Sequence swaps in a minibinder against a Moraxella phage tail assembly protein

Target, a phage tail assembly protein from Moraxella (possibly one domain of it): MSKPISQNANTIKLETPFTTDAGVPIEQVTVKPLVVRQMKTAQKQGGGDDAETETIMIAMSCDLVVEDLDKRFLADYMAVRERFQALNFNRTNGQLDETAIATR

Starting binder: SEEERRMRALRTYGYIFILMVEEGASEERGAELLKSVLEDYGANLSEEEARKLFREIKEMVKTHKGSEEELKRKIAEALMKIINQ

In silico complex, binder last:
């Protein structure tokens, strides 16, 4: 459980890979923590819409443009969103380690 | 109107604070975001004031019995009150 193999826990393999408009194939995304400035930027860009604001935050977190994230099948979007919420809203990283998973 | 736009923006921050509380964010992290957001609206909270406000937001989230939309509005109204002082 403490082995570092899980350091890719923030990397989500897409059930349905896609290709960006620039022709870059995307088979997985890595979710990263946002800083406060990014959250504020997403809030402003979302124009007061919670869903749009969260989609922008997720896109920033995994280095996608919003348009590419918006086009994902729901299962892929929800998998990425779930990891985004766990990572970025500051549950201590220890609560997401493999020990917590094993006790389910 | 500008007031309506401001309230809409603050409700979205209310949503973000709800997520922070539900995910167990520390008081330090909650205060950091509160200070940054309120500063954009001209309100400058001390660290202690921001921590107190985050604790109040946590209490709102934990005790709220209505819809999430009502909760977001309550949080936004609390922030607006500070901004308007």
């Amino acid at each position: 459980m403490s082995k570092p193999i899980s350091q890719n826990a923030n990397t989500i393999k897409l059930e349905t890979p896609f290709t960006t408009d620039a022709g870059v194939p995307i088979e997985q995304v890595t979710v990263k923590p946002l800083v406060v400035r990014q959250m504020k930027t997403a809030q402003k860009q979302g124009g007061g819409d919670d869903a749009e604001t969260e989609t922008i935050m997720i896109a920033m977190s995994c280095d996608l443009v919003v348009e590419d994230l918006d086009k994902r099948f729901l299962a892929d979007y929800m998998a990425v969103r779930e990891r985004f919420q766990a990572l970025n809203f500051n549950r201590t990283n220890g609560q997401l380690d493999e020990t917590a998973i094993a006790t389910r | 109107s500008e007031e309506e736009r401001r309230m809409r923006a603050l409700r979205t921050y209310g949503y973000i604070f709800i997520l922070m509380v539900e995910e167990g964010a520390s008081e330090e992290r909650g205060a950091e975001l509160l200070k940054s957001v309120l500063e954009d609206y001209g309100a400058n909270l001390s660290e202690e004031e921001a921590r107190k406000l985050f604790r109040e937001i946590k209490e709102m989230v934990k005790t709220h019995k209505g819809s999430e939309e009502e909760l977001k509005r309550k949080i936004a109204e609390a922030l607006m009150k500070i901004i308007n002082q």

All structures and effects of swaps described here are inferred from computational predictions, and none is measured.

1. The first variant is L19→N, at a helix 1 leucine that rests against target F89. It is predicted to bind worse. No reliable bound arrangement emerges, but a small polar amide is probably a poor substitute for leucine beside an aromatic ring.

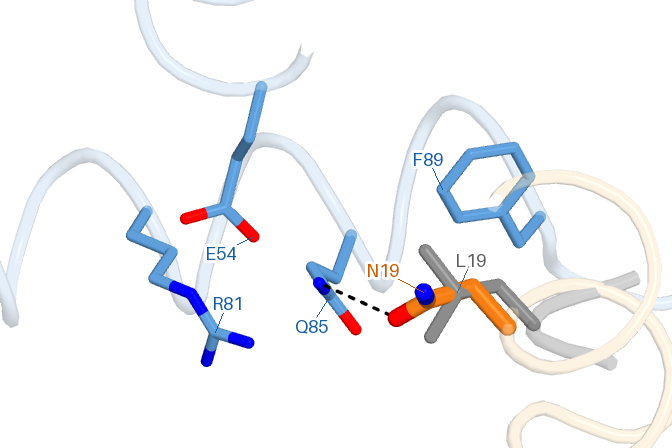
L19→N near target Q85 and F89, with the old side chain gray, the new one orange and target residues blue. The close-ups each come from a single predicted structure, whose polar contacts are dashed; some don't hold up in repeat predictions, and the text doesn't count them.

2. K72→N replaces a helix 4 lysine that forms a salt bridge with target D50. Predicted affinity falls, and the binder's placement becomes uncertain. Losing the positive charge may matter partly because binder E69 also lies near D50, leaving like charges uncompensated.

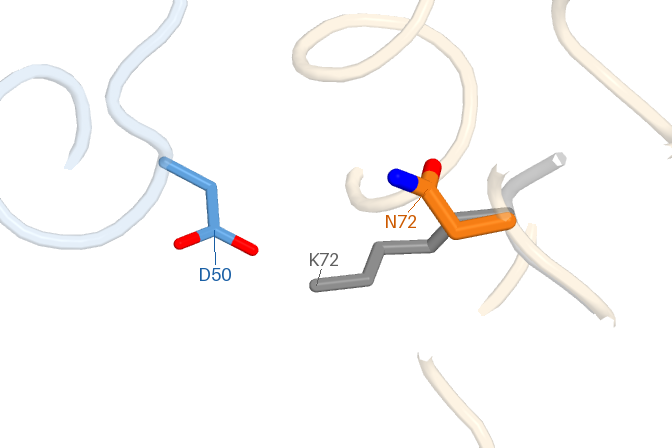
K72→N beside target D50.

3. R29→Q changes a helix 2 arginine that only grazes target N90. The swap is predicted to be strongly beneficial, and this variant becomes the parent sequence. Glutamine lies against target N90 and R91 and hydrogen bonds to the backbone of N88 and R91, while binder E23 gains a backbone hydrogen bond with N90. A neutral amide that both donates and accepts hydrogen bonds likely suits this exposed backbone, and it avoids placing a positive charge near R91.

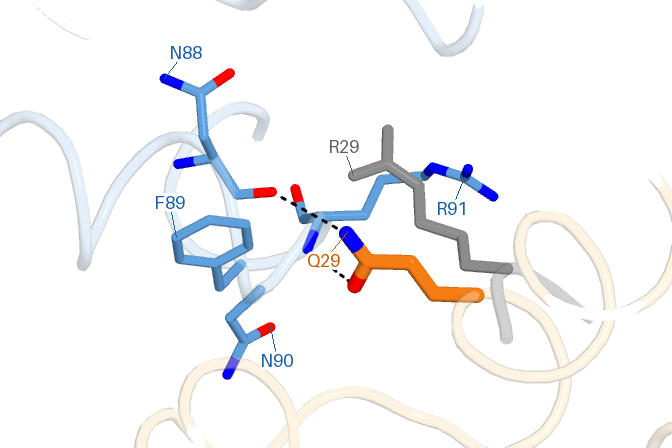
R29→Q with target N88, F89, N90 and R91.

4. M20→R + Q29→N alters the helix 1 methionine touching target F89 and the glutamine that bonds to the target backbone. The variant is predicted to bind far worse, with no dependable docking. Arginine may disrupt the nonpolar patch, and asparagine may be too short to reach the backbone, but their effects cannot be separated.

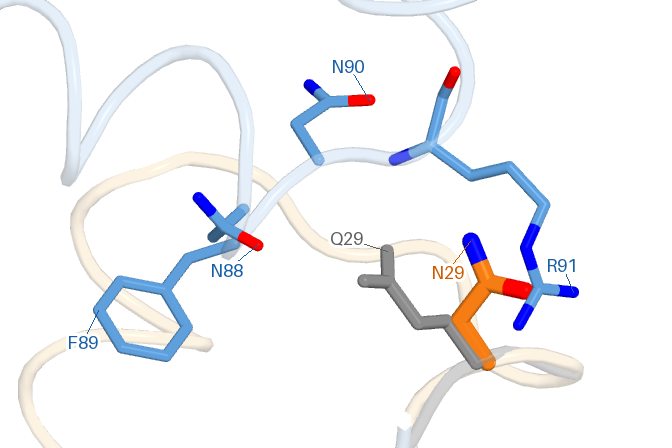
Q29→N overlaid on the parent's pose, near target N88, N90 and R91.

5. In Y15→Q + E32→L, the original helix 1 tyrosine contacts target D50 and hydrogen bonds to E54, while the helix 2 glutamate touches target V36 and pairs with R91. Predicted affinity falls sharply. The new contacts are unclear, though losing the aromatic surface, the salt bridge or both could account for it.

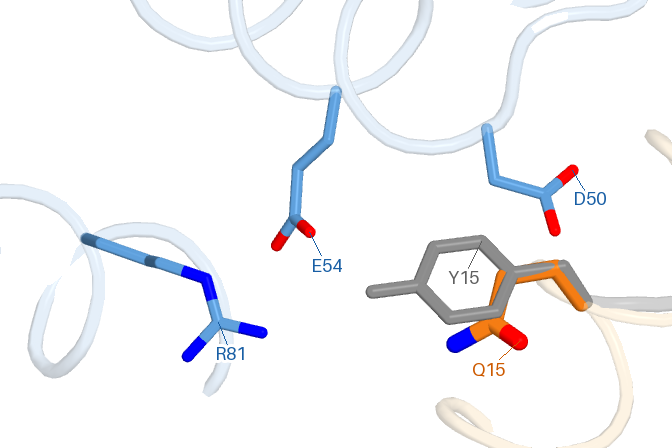
Y15→Q overlaid on the parent's pose, with target D50, E54 and R81.

6. A9→G + D40→F replaces a helix 1 alanine that has a backbone hydrogen bond with target Q43, and a helix 2 aspartate paired with target K40. Together they are predicted to be highly deleterious, and the binder finds no convincing position. Glycine may loosen the helix, and phenylalanine cannot supply a negative charge for the lysine.

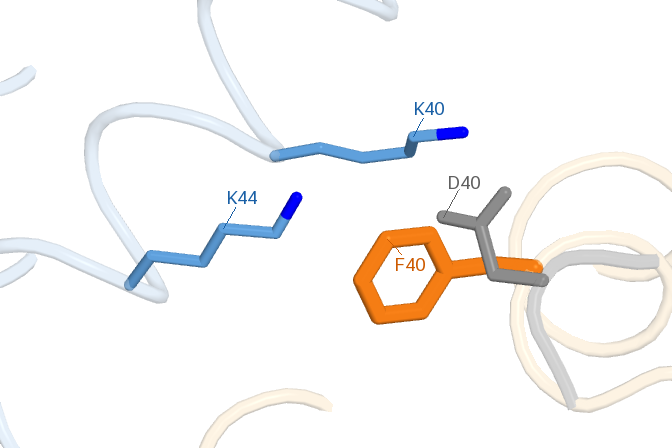
D40→F overlaid on the parent's pose, beside target K40 and K44.

7. Y13→L + A25→V changes a helix 1 tyrosine lying against target K40 and Q43, plus a loop alanine that brushes target F89 and N90. The pair is predicted to impair binding severely. With no trustworthy complex to inspect, one guess is that leucine cannot cover the surface the ring did. The branched valine could also strain the loop.

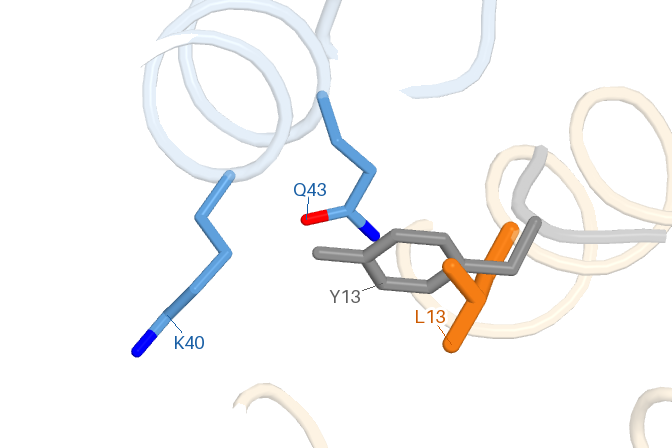
Y13→L beside target K40 and Q43.

8. E32→Y removes the glutamate that touches target V36 and forms a salt bridge with R91. This variant is predicted to bind much worse. Tyrosine still meets V36, but the salt bridge is gone, and binder Q29 loses its bond to target N88. Binder Y13 trades target K40 for M39, and both it and binder T12 gain hydrogen bonds. These gains apparently do not make up for the lost charge pairing and other contacts.

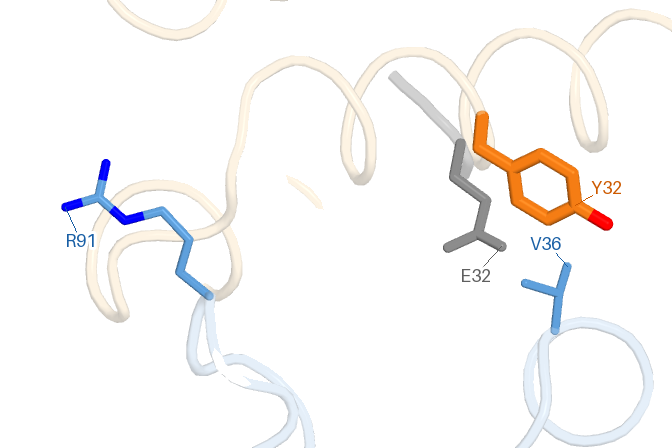
E32→Y with target V36 and R91.

9. L33→Q puts an amide where a helix 2 leucine leans on target V36. Predicted affinity falls steeply, and the binding geometry is unresolved. Valine offers no side-chain hydrogen bonds, so a polar group here probably gives up water for little return.

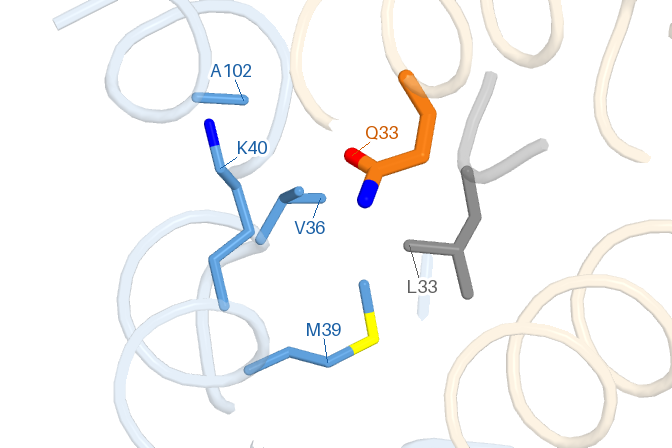
L33→Q near target V36, M39 and K40.

10. T12→V changes a helix 1 threonine that touches target Q43 and T53 and, in the parent sequence, hydrogen bonds to D50. The swap is predicted to improve binding greatly and is carried forward with Q29. Valine nestles among target Q43, G48, D50 and T53. Binder I16 and L33 now reach target M39, and binder E23 reaches target A86, although binder A9 loses its bond with Q43. Exchanging a hydroxyl for a methyl preserves the branched shape, suggesting that snug nonpolar contact is worth more here than the hydrogen bond.

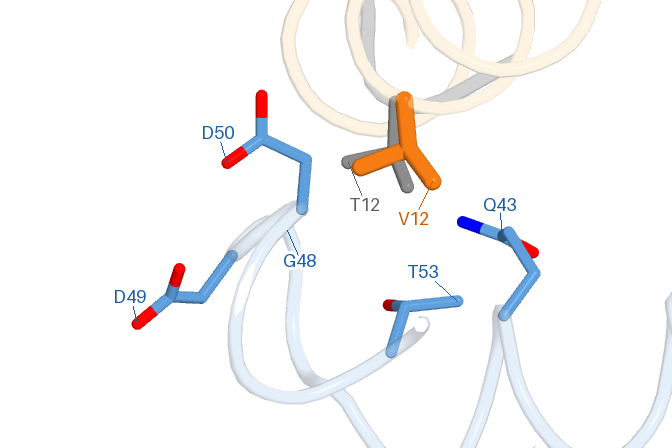
T12→V among target Q43, G48, D50 and T53.

11. Y13→H replaces the tyrosine that now sits against target M39 and Q43. It is predicted to be strongly deleterious, leaving no well-defined complex. Histidine is aromatic too, but its smaller, more polar ring probably covers these side chains less well.

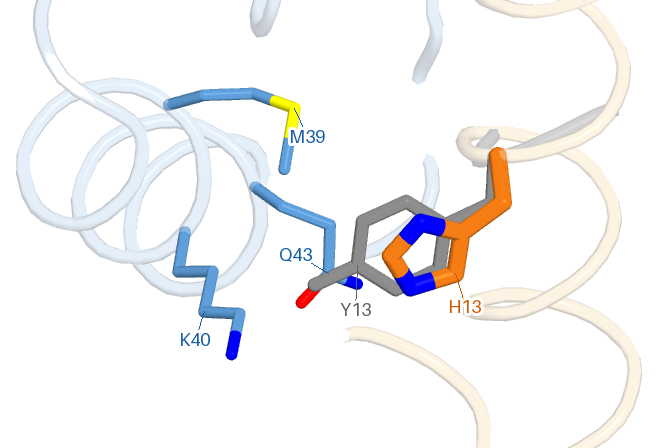
Y13→H overlaid on the parent's pose, near target M39, K40 and Q43.

12. V12→Y + Q29→E changes the valine seated by target Q43 and T53 and the glutamine bonded to the backbone of target R91. The variant is predicted to bind far worse and cannot be placed reliably. Tyrosine may be too bulky for the site, while glutamate loses the amide's ability to donate hydrogen bonds. Either could be responsible.

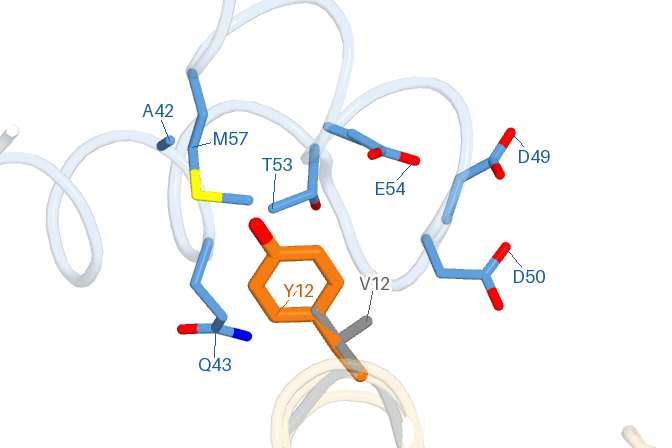
V12→Y overlaid on the parent's pose, among target Q43, D50, T53 and M57.

13. I16→V + G24→R involves a helix 1 isoleucine touching target M39 and M57, and a loop glycine whose backbone bonds to target N90. Predicted affinity falls a long way, and no clear interface remains to examine. Valine may leave a gap beside the methionines, or the loop may need glycine's flexibility.

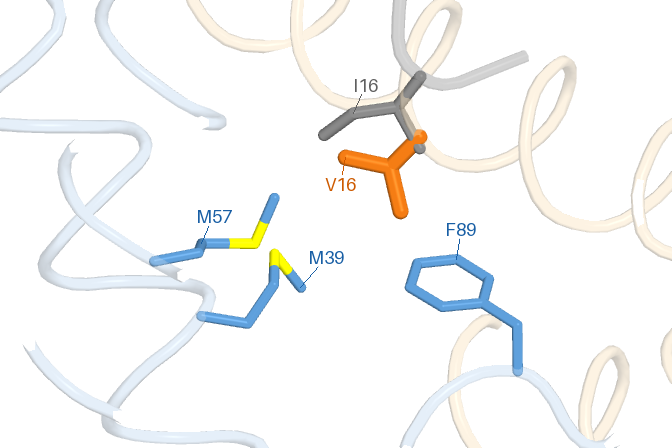
I16→V with target M39, M57 and F89.

14. D40→E lengthens the acidic side chain paired with target K40. The swap is predicted to impair binding heavily. Yet glutamate keeps that salt bridge, lies against K40 and also pairs with target K44, so the contacts do not explain the result. An added salt bridge in a model is no guarantee of a better design.

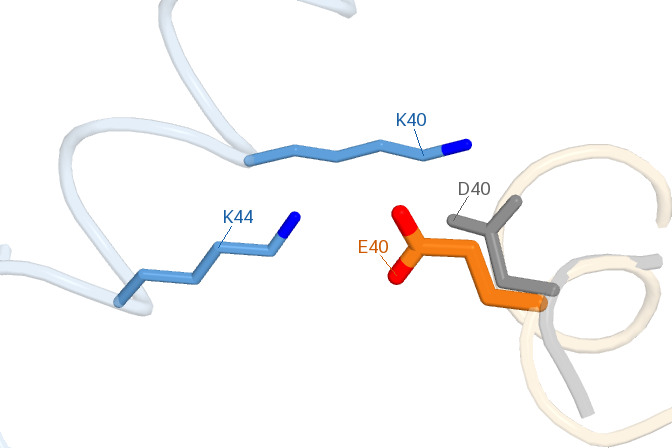
D40→E beside target K40 and K44.

15. I16→K introduces a charge at the isoleucine contacting target M39 and M57. This is predicted to be very deleterious, with the binder's position left in doubt. The likely cost is burying a charged amine against nonpolar methionines.

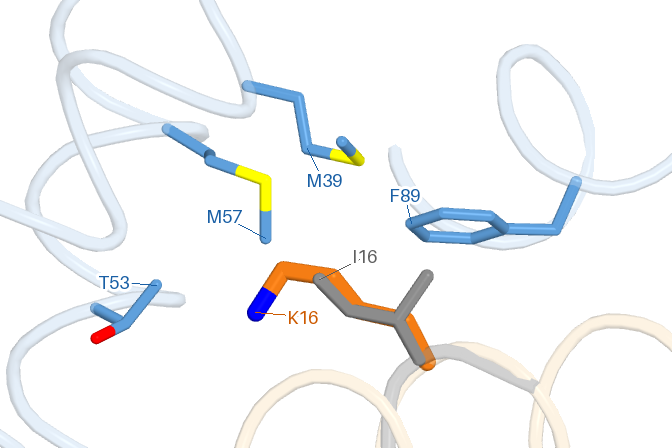
I16→K overlaid on the parent's pose, near target M39, M57 and F89.

16. R8→K + E23→N makes two swaps in helix 1, where the arginine skims target G47 and G48, and the glutamate contacts target Q85, A86 and F89 and has a backbone bond with N90. Predicted affinity rises, and both swaps enter the parent sequence. Lysine settles against G48, and asparagine keeps the glutamate's contacts except A86. Binder K72 gains close contact with target D50, while binder I16 and L33 lose target M39. The shorter side chains may fit more easily, but neither swap can be credited alone.

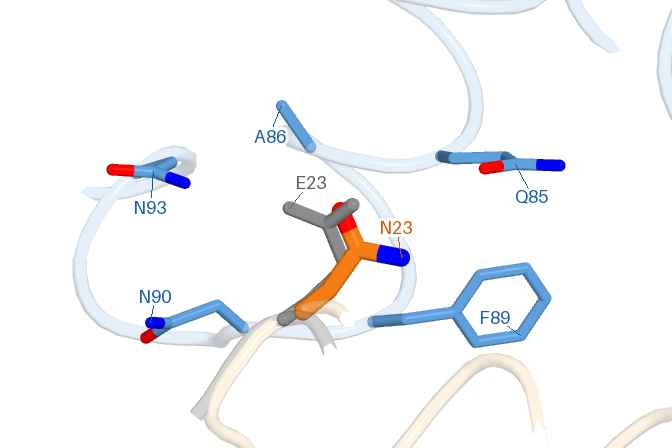
E23→N with target Q85, A86, F89 and N90.

17. N84→K changes a helix 4 asparagine that makes no lasting contact with the target. It is predicted to be neutral, so the parent sequence stays as it is. Lysine does not engage the target either, which probably explains the result, even though binder Y13, I16 and L33 pick up contact with target M39.

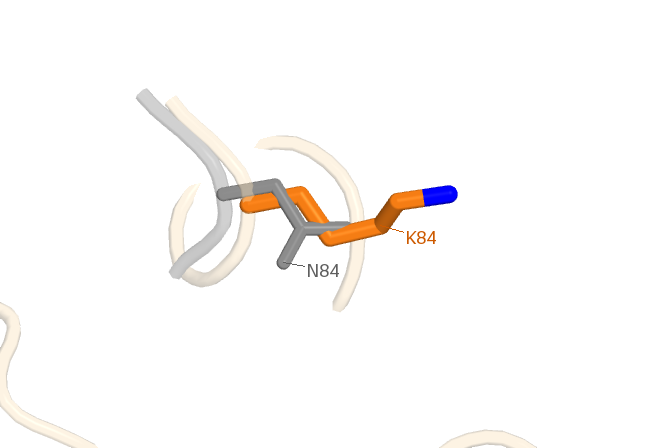
N84→K, with no target residue close enough to be drawn.

The best design is variant 16, which carries R8→K + V12 in place of T12 + E23→N + R29→Q and is predicted to bind far better than the start: SEEERRMKALRVYGYIFILMVENGASEEQGAELLKSVLEDYGANLSEEEARKLFREIKEMVKTHKGSEEELKRKIAEALMKIINQ

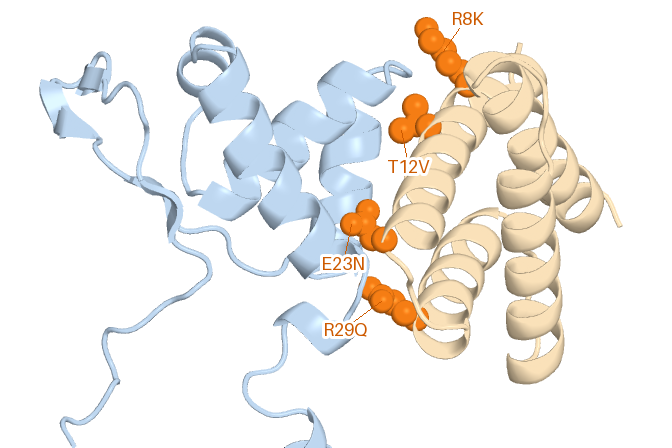
The final complex, with the target pale blue, the binder pale orange and side chains that differ from the start as orange spheres.

For this target, the predictions favor a largely nonpolar face on binder helix 1. That means a compact valine at 12 against target Q43, G48 and T53, isoleucine at 16 against target M57 and F89, and leucine at 19 and methionine at 20 around F89. Tyrosine is favored at 13, beside target Q43, and probably at 15, where it hydrogen bonds to target E54 and R81. The evidence for positions 15 and 20 comes only from paired swaps, as does the preference for binder K8 and N23.

On helix 2, they favor glutamine at 29 for the target backbone at N88 and R91, and leucine at 33 for target V36. They also favor complementary charges, with binder E32, D40 and K72 facing target R91, K40 and D50, respectively. They argue against polar or charged residues at 16, 19 and 33, a smaller ring at 13, removing those salt bridges, and even lengthening the aspartate at 40.